Fitting a minibinder to a cytidyltransferase-like domain

A protein surface that mixes oily and charged side chains poses a double problem: a binder must displace water from the former without stranding the latter. This site on a cytidyltransferase-like domain-containing protein has such a mixture, spread over helices and loops.

Target sequence: MVFGTFDLLHLGHLNFLMQAKELGDKLIVSVARDLNVFKVKGQRPINHEKLRLKNISLLPVVDKAVLGGLKDPWPHIIKVRPDIIALGYDQKIYVTKEKPKGAARELQLKLIEKGLKKTEVVRLKPFWPQVYKSRILRRELGSKP

Starting sequence of the 63-residue helical binder: NLEEYPNKQMENLLEQIKEALQKIKKSGDSKEGYDEFAKNMKAELPKEGQEKFDEILKEVESQ

Computed backbone of the complex, before any changes:
């Protein structure tokens, strides 16, 4: 199971979803609600939540997409009962108080508290196009003297 | 091999994009939504990937 806004879909989103799919048999995506994105980021998404849900559902790698919780984030997570929750390498977790590095462990503890003892939390690798472009640029600068 | 790894990921990404564009077209969604999705995906590709992407667009548009 993964979480995100998935507003204007791009290669970063697709790479993230493909990495998550490799961890299991079915990829379930939770799409952030418009109001929750506004509360966290101070700005509404360009695409409203129903359109973001539709766009993510069109991706072959996505087995199922659902809207996230509006006030309570837990009921839809508990209903899904995921074996793995995959997080982007620096993805913030708004149900935890910790920064990205500590938040994955805090999320695991909260999952146990909610009765999801077997759910593992995994951090994914950095977004491929940014990492790839950065590696290429560093190589060219290092070899271009 | 790092170069071989990115090339396989590129091919897999392009296949995912192709299938998504076909679904958008089949669903009867607006041409604006189709064009926005295509634009956003293409802009992040390296030049070789953009050339292959343009071939995919021609193929999907001909369907």
């Amino acid at each position: 199971m993964v979480f995100g806004t998935f507003d204007l879909l791009h290669l970063g989103h697709l790479n993230f979803l493909m990495q998550a799919k490799e961890l299991g048999d079915k990829l379930i995506v939770s799409v952030a609600r418009d109001l929750n994105v506004f509360k966290v980021k101070g700005q509404r998404p360009i695409n409203h939540e129903k359109l973001r849900l539709k766009n993510i559902s069109l991706l072959p790698v996505v087995d199922k997409a659902v809207l996230g919780g509006l006030k309570d984030p837990w009921p839809h997570i508990i209903k899904v009962r995921p074996d793995i929750i995959a997080l982007g390498y620096d993805q913030k977790i708004y149900v935890t108080k910790e920064k990205p590095k500590g938040a994955a462990r805090e999320l695991q503890l909260k999952l146990i508290e909610k009765g999801l003892k077997k759910t593992e939390v995994v951090r994914l690798k950095p977004f491929w196009p940014q990492v790839y472009k950065s590696r290429i640029l560093r190589r060219e600068l290092g070899s271009k003297p | 091999n790092l170069e071989e790894y990115p090339n396989k990921q590129m091919e897999n990404l392009l296949e995912q994009i192709k299938e998504a564009l076909q679904k958008i077209k089949k669903s009867g969604d607006s041409k604006e939504g189709y064009d926005e999705f295509a634009k956003n995906m293409k802009a992040e590709l390296p030049k070789e990937g953009q050339e292959k992407f343009d071939e995919i667009l021609k193929e999907v548009e001909s369907q």

Each variant was made from the best design so far, called the incumbent, and compared with it. Every structure and every effect on binding described here was computed, and none was measured in an experiment.

Carrying K23L, the binder was predicted to interact more weakly than the starting design. The mutation replaced a positive charge in its first helix with hydrocarbon. Neither design could be placed reliably on the target, so no contact explained the loss.

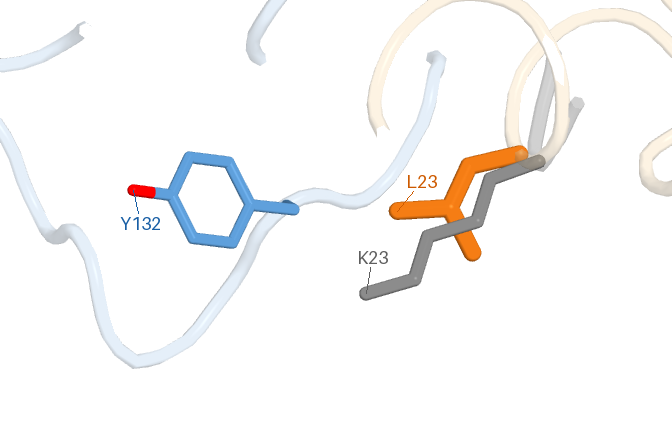
K23L is shown by target Tyr132, with the old binder laid onto the new pose, the old side chain gray, the new one orange and the target residue blue. Throughout, dashed lines are the polar contacts of just the one model drawn; a bond that most other predictions lack is treated as absent in the text.

As for Q9N+Q16E, the binder ended up binding worse in the model. One amide in the first helix was shortened and another became an acid, with the binding orientation still uncertain.

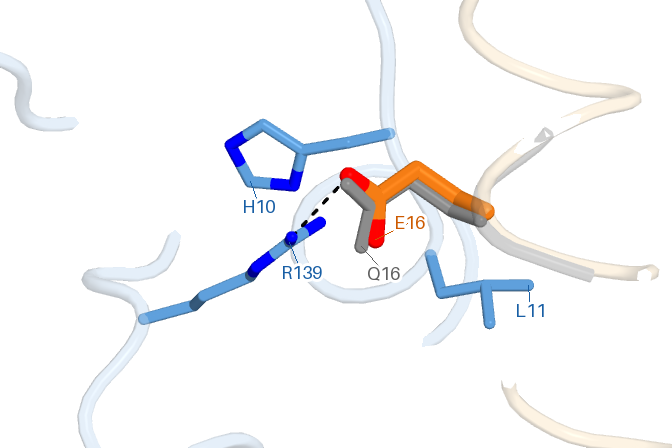
Q16E is shown with target His10, Leu11 and Arg139, the old binder overlaid on the new pose.

E3L+E44T was predicted to be unfavorable for binding. It removed an acid from each of the first two helices, but gave no trustworthy structure in which to examine either change.

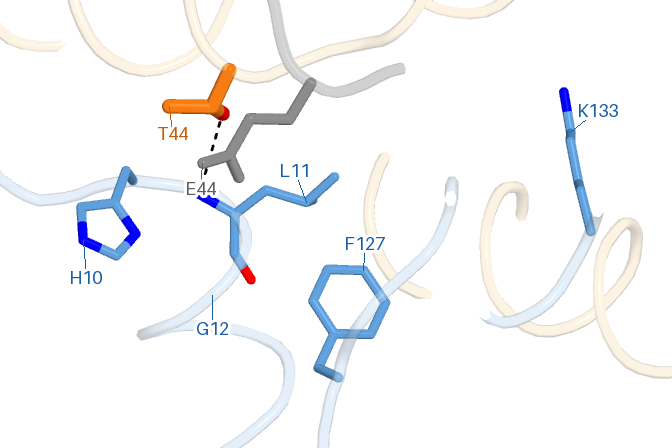
E44T is shown with target His10, Leu11, Gly12, Phe127 and Lys133.

With E44K, the design ranked below the incumbent in predicted binding. This reversed a charge in the second helix, though what the lysine faced on the target remained unclear.

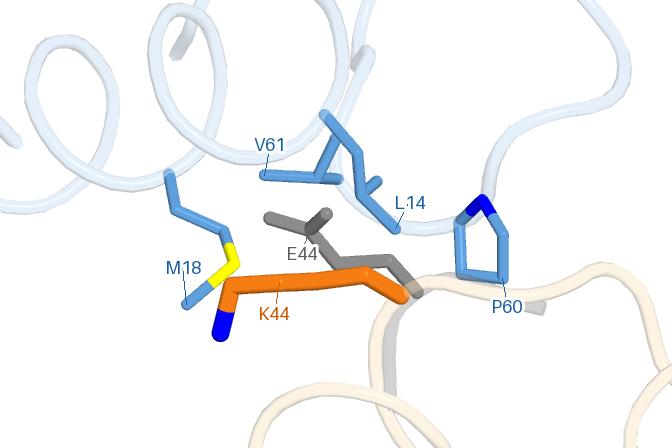
E44K appears with target Leu14, Met18, Pro60 and Val61, the old binder overlaid on the new pose.

Carrying L2Q+M41V, the binder formed a weaker computed interaction than the incumbent. Its amino terminus became more polar, and its second helix received valine, generally a poor helix former. No dependable contacts were available to explain the result.

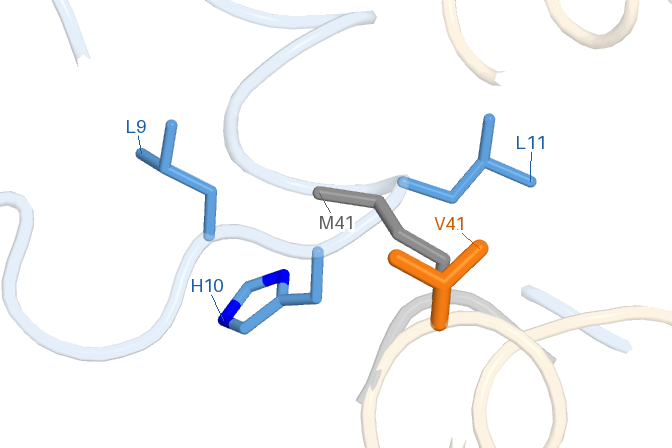
M41V appears with target Leu9, His10 and Leu11, the old binder overlaid on the new pose.

As for L13D+Q16R, the binder was expected to bind worse. Opposite charges replaced a leucine and a glutamine about a turn apart in the first helix, and the binder's placement stayed unresolved.

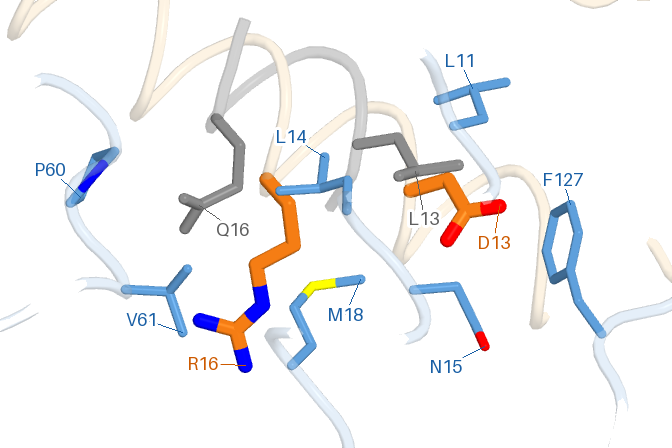
L13D+Q16R is shown with target Leu11, Leu14, Asn15, Met18, Pro60, Val61 and Phe127.

S27D+M41S was roughly neutral for predicted binding. It added an acid to the first helix and shortened a hydrophobic side chain to a polar one in the second. No convincing pose emerged, and the starting design remained the incumbent.

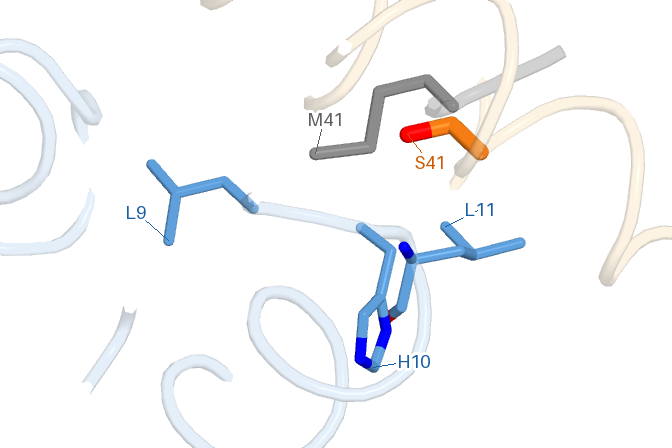
M41S is shown with target Leu9, His10 and Leu11.

With L13M, the design ranked far above the incumbent in predicted binding. The binder now had a credible pose, in which Met13 of its first helix lay against target Leu11, Leu14, Asn15 and Met18. Methionine is hydrophobic like leucine, but longer and unbranched, so it may have followed this mostly nonpolar surface more closely. That reading also fitted the earlier loss with aspartate here, although that mutation had not come alone. L13M was carried forward.

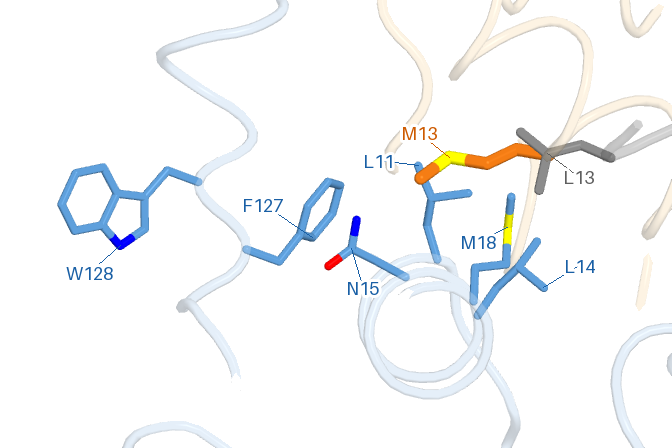
L13M is shown with target Leu11, Leu14, Asn15, Met18, Phe127 and Trp128.

Carrying N40F, the binder formed a far weaker predicted interaction than the incumbent. Asn40, in the second helix, had only grazed target Leu8, Leu9 and His10. The phenyl ring settled against Leu8, but the binder shifted, separating its Met13 from target Leu11 and its Pro46 from target Ile136. A local hydrophobic gain apparently cost more elsewhere, and Asn40 stayed.

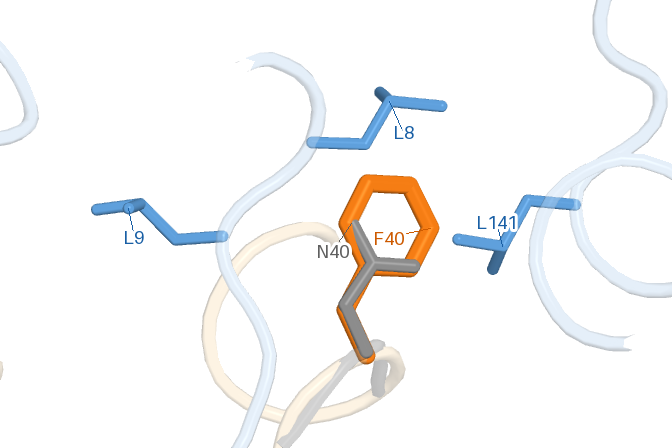
N40F appears with target Leu8, Leu9 and Leu141, the old binder overlaid on the new pose.

As for E19D+E36Q, modelled binding ended up worse. In the first helix, Asp19 rested on target Pro60 as Glu19 had, while in the second, Gln36 gave up the glancing contact of Glu36 with target Leu8. These small differences did not clearly explain the loss, and neither mutation was kept.

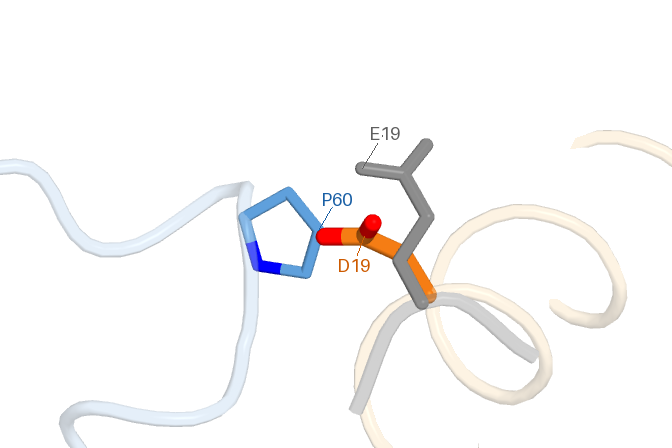
E19D is shown with target Pro60.

M41F+L45F was favorable for predicted binding. Met41 in the second helix had covered target Leu9 and His10, and Phe41 extended that coverage to Leu11 and Leu14. In the following loop, Phe45 met target Leu11 as Leu45 had. The pose adjusted, moving binder Phe37 from target Leu59 to Leu58 and taking binder Pro46 off target Ile136. The broad rings plausibly buried more of the leucine-rich surface, though their separate contributions were unknown. Both joined the incumbent.

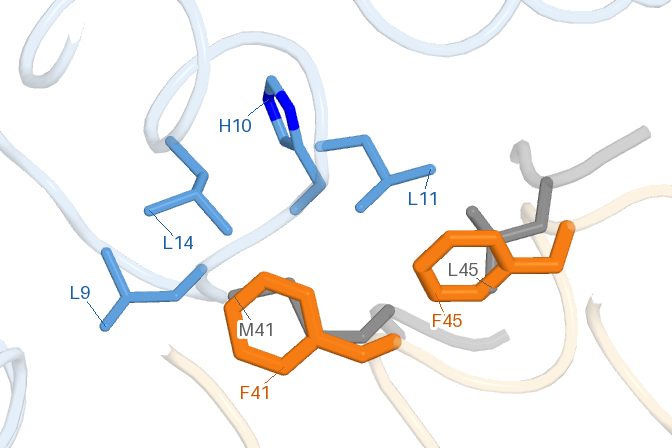
M41F+L45F is shown with target Leu9, His10, Leu11 and Leu14.

With A20I+N40D+F41G+E44D, the design fell far below the incumbent in predicted binding and could no longer be placed reliably. Previously, binder Ala20 had met target Leu58, Asn40 had brushed target Leu8 and Leu9, and Glu44 had lain against target His10 and Leu11, hydrogen bonding to the latter's backbone. Replacing binder Phe41 with glycine removed a well-packed ring and may have loosened the second helix, but four simultaneous mutations left the blame unassigned. All were discarded.

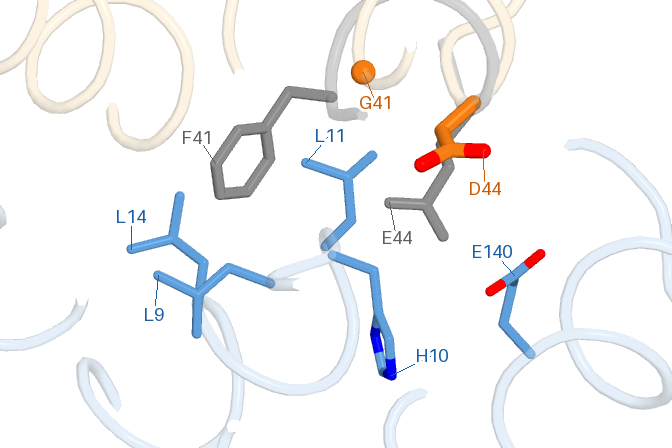
F41G+E44D appears with target Leu9, His10, Leu11, Leu14 and Glu140, the variant overlaid on the earlier pose.

Carrying N40Q, the binder roughly matched the incumbent in computed interaction strength. The longer amide skimmed target Leu8 and Leu9 just as asparagine had, although a shift drew binder Phe41 away from target Leu14. This peripheral position seemed to tolerate another amide better than a ring. Asn40 was retained.

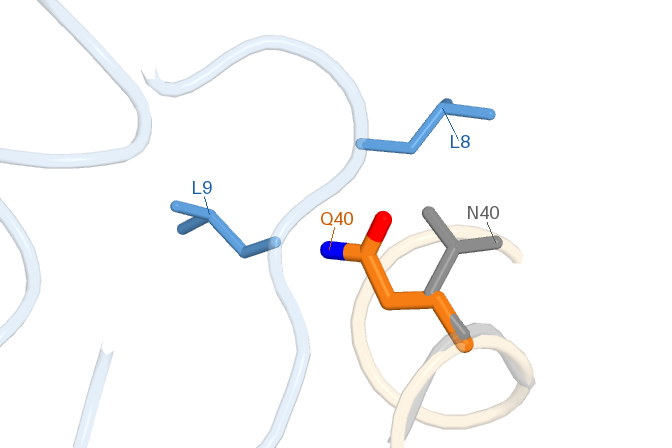
N40Q is shown with target Leu8 and Leu9.

As for N7R+N12A+E19Q+E44D, the binder was predicted to bind better. Little changed along its first helix: position 7 still lacked a consistent partner, position 12 still grazed target Met18, and position 19 stayed on target Pro60. Shortening Glu44 to aspartate preserved packing with target Leu11 and added Leu137, while giving up His10 and the backbone hydrogen bond. Binder Phe37 also reached target Asn55. No mutation could be credited alone, and all four were carried forward, including E44D, which had earlier been part of a losing combination.

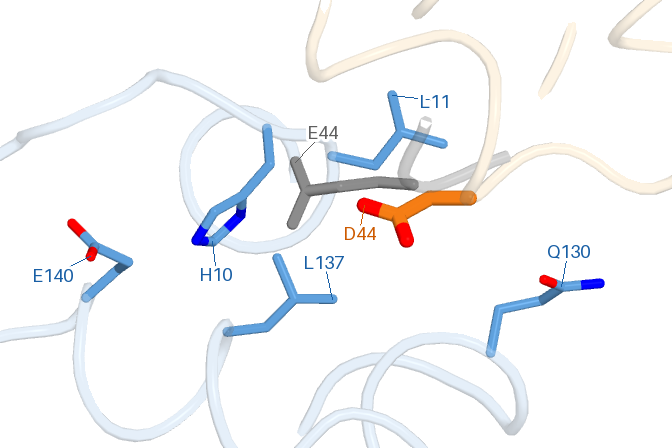
E44D is shown with target His10, Leu11, Gln130, Leu137 and Glu140.

F41W+D44Y was strongly unfavorable for computed binding. Binder Trp41 touched the same target residues as Phe41, while Tyr44 kept target Leu11 and exchanged Leu137 for His10. The binder moved, and its Phe37 left target Asn55. Two enlarged side chains on one face of the second helix may have been more than the site could accommodate, and the incumbent stood.

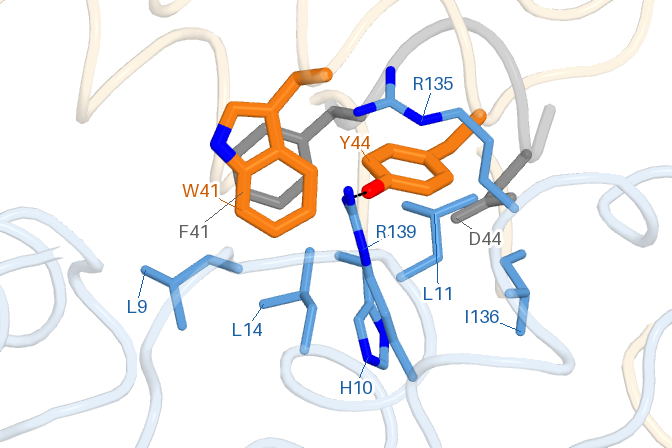
F41W+D44Y is shown with target Leu9, His10, Leu11, Leu14, Arg135, Ile136 and Arg139.

With F41I, the design ranked far below the incumbent in predicted binding. Isoleucine held target Leu9 and His10 but missed Leu11 and Leu14, and in the altered pose binder Phe37 lost target Asn55 and Leu58. Because this mutation came alone, it pointed directly to the value of Phe41, which stayed. Hydrophobicity was apparently insufficient without the reach and flat shape of the ring.

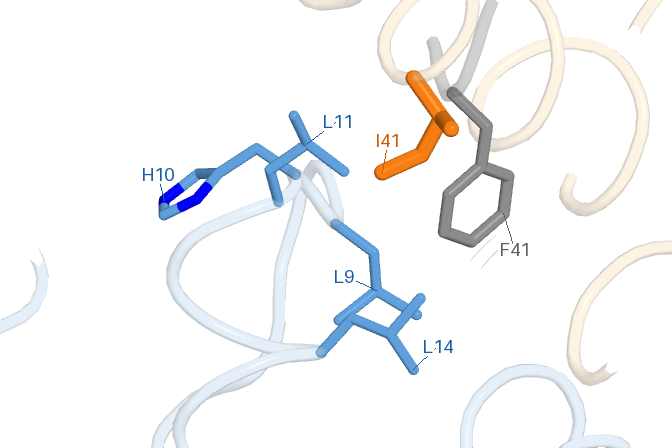
F41I is shown with target Leu9, His10, Leu11 and Leu14.

Carrying F37Q+F45S, the binder had a far weaker modelled interaction than the incumbent. Its Phe37 had lain against target Asn55 and Leu58, and its Phe45 against target Leu11. With polar side chains replacing both rings, no reliable pose remained. Lost hydrophobic burial was a likely cause, though the share of each position was unknown. Both phenylalanines were retained.

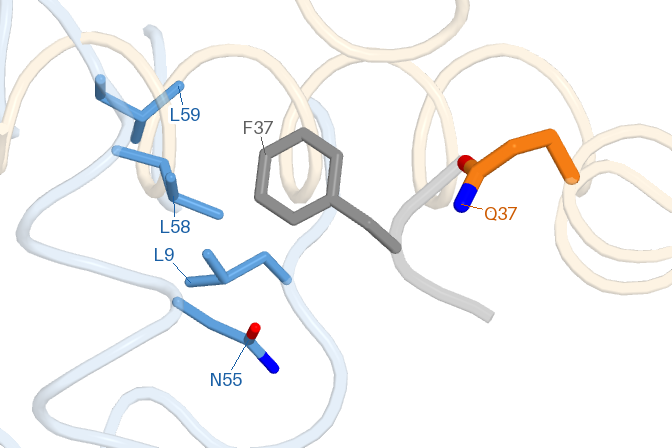
F37Q appears with target Leu9, Asn55, Leu58 and Leu59, the variant overlaid on the earlier pose.

As for G33E+A43P, the binder ended up binding better in the prediction. Neither of these second-helix positions had made lasting contact before. Glu33 now formed a salt bridge with target Lys54, and the backbone of Pro43 hydrogen bonded to target Lys133. Proline has no amide hydrogen, so its carbonyl was presumably the acceptor. Either polar link could have supplemented the hydrophobic packing, and the pair entered the incumbent together.

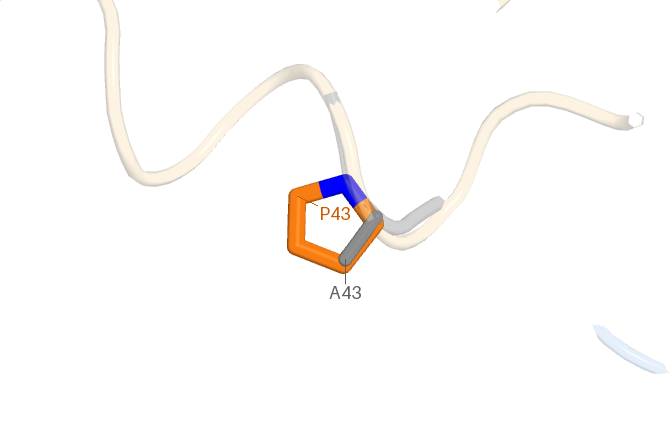
A43P is shown with the old binder overlaid on the new pose and no target residue near enough to draw.

P6Q+A20L was predicted to be strongly unfavorable for binding. In the first helix, Pro6 had rested on target Ile136, whereas Gln6 met target Trp128. Leu20 kept alanine's contact with target Leu58 and added Leu59. As the pose changed, binder Met13, Phe37 and Asn40 gained packing with target Phe127, Leu9 and Leu8, respectively. However, binder Gln16 left target Leu14, and binder Ile24 and Phe37 both left target Leu58. The larger Leu20 may have pushed its neighbors away, though losing the proline could also have mattered. Neither mutation was kept.

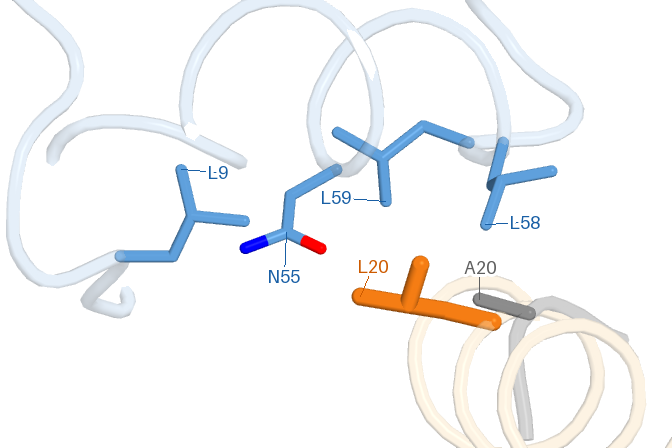
A20L is shown with target Leu9, Asn55, Leu58 and Leu59.

The best design overall carried N7R+N12A+L13M+E19Q+G33E+M41F+A43P+E44D+L45F. Its interface was modelled with confidence, and its predicted binding was far better than that of the starting design.

Final sequence: NLEEYPRKQMEAMLEQIKQALQKIKKSGDSKEEYDEFAKNFKPDFPKEGQEKFDEILKEVESQ

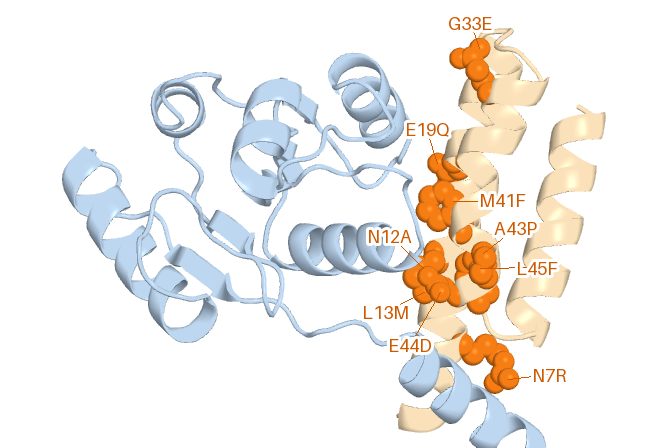
The final complex is shown with the target pale blue, the binder pale orange and the side chains that differ from the start as orange spheres.

Taken together, the predictions favored hydrophobic side chains of particular shapes against the target's leucines. The clearest evidence came from single mutations: flexible methionine at binder position 13, facing target Leu11, Leu14, Asn15 and Met18, and phenylalanine at position 41, which finished against target Leu9, His10 and Leu14. Phenylalanines at binder positions 37 and 45, covering target Leu58 and Leu11 respectively, had support only from paired mutations. Binder Ala20, Lys23 and Ile24 also gathered around target Leu58, while binder Pro6 and Pro46 met target Ile136.

Around this packing, the favored design supplied polar partners. Its Asp29 and Glu33 paired with target Lys54, and its Arg7 reached target Glu140 in the final model, although binder Glu48 left a like charge near that acid. Binder Gln16 and Lys23 hydrogen bonded to the backbones of target Val61 and Leu58, respectively, and the backbone of binder Pro43 to target Lys133.

The predictions disfavored phenylalanine at binder position 40 and isoleucine at 41, along with combinations that enlarged 20, enlarged both 41 and 44, or made 37 and 45 polar. They favored covering the target's leucines with side chains large enough to reach them, yet small enough to leave the rest of the interface seated.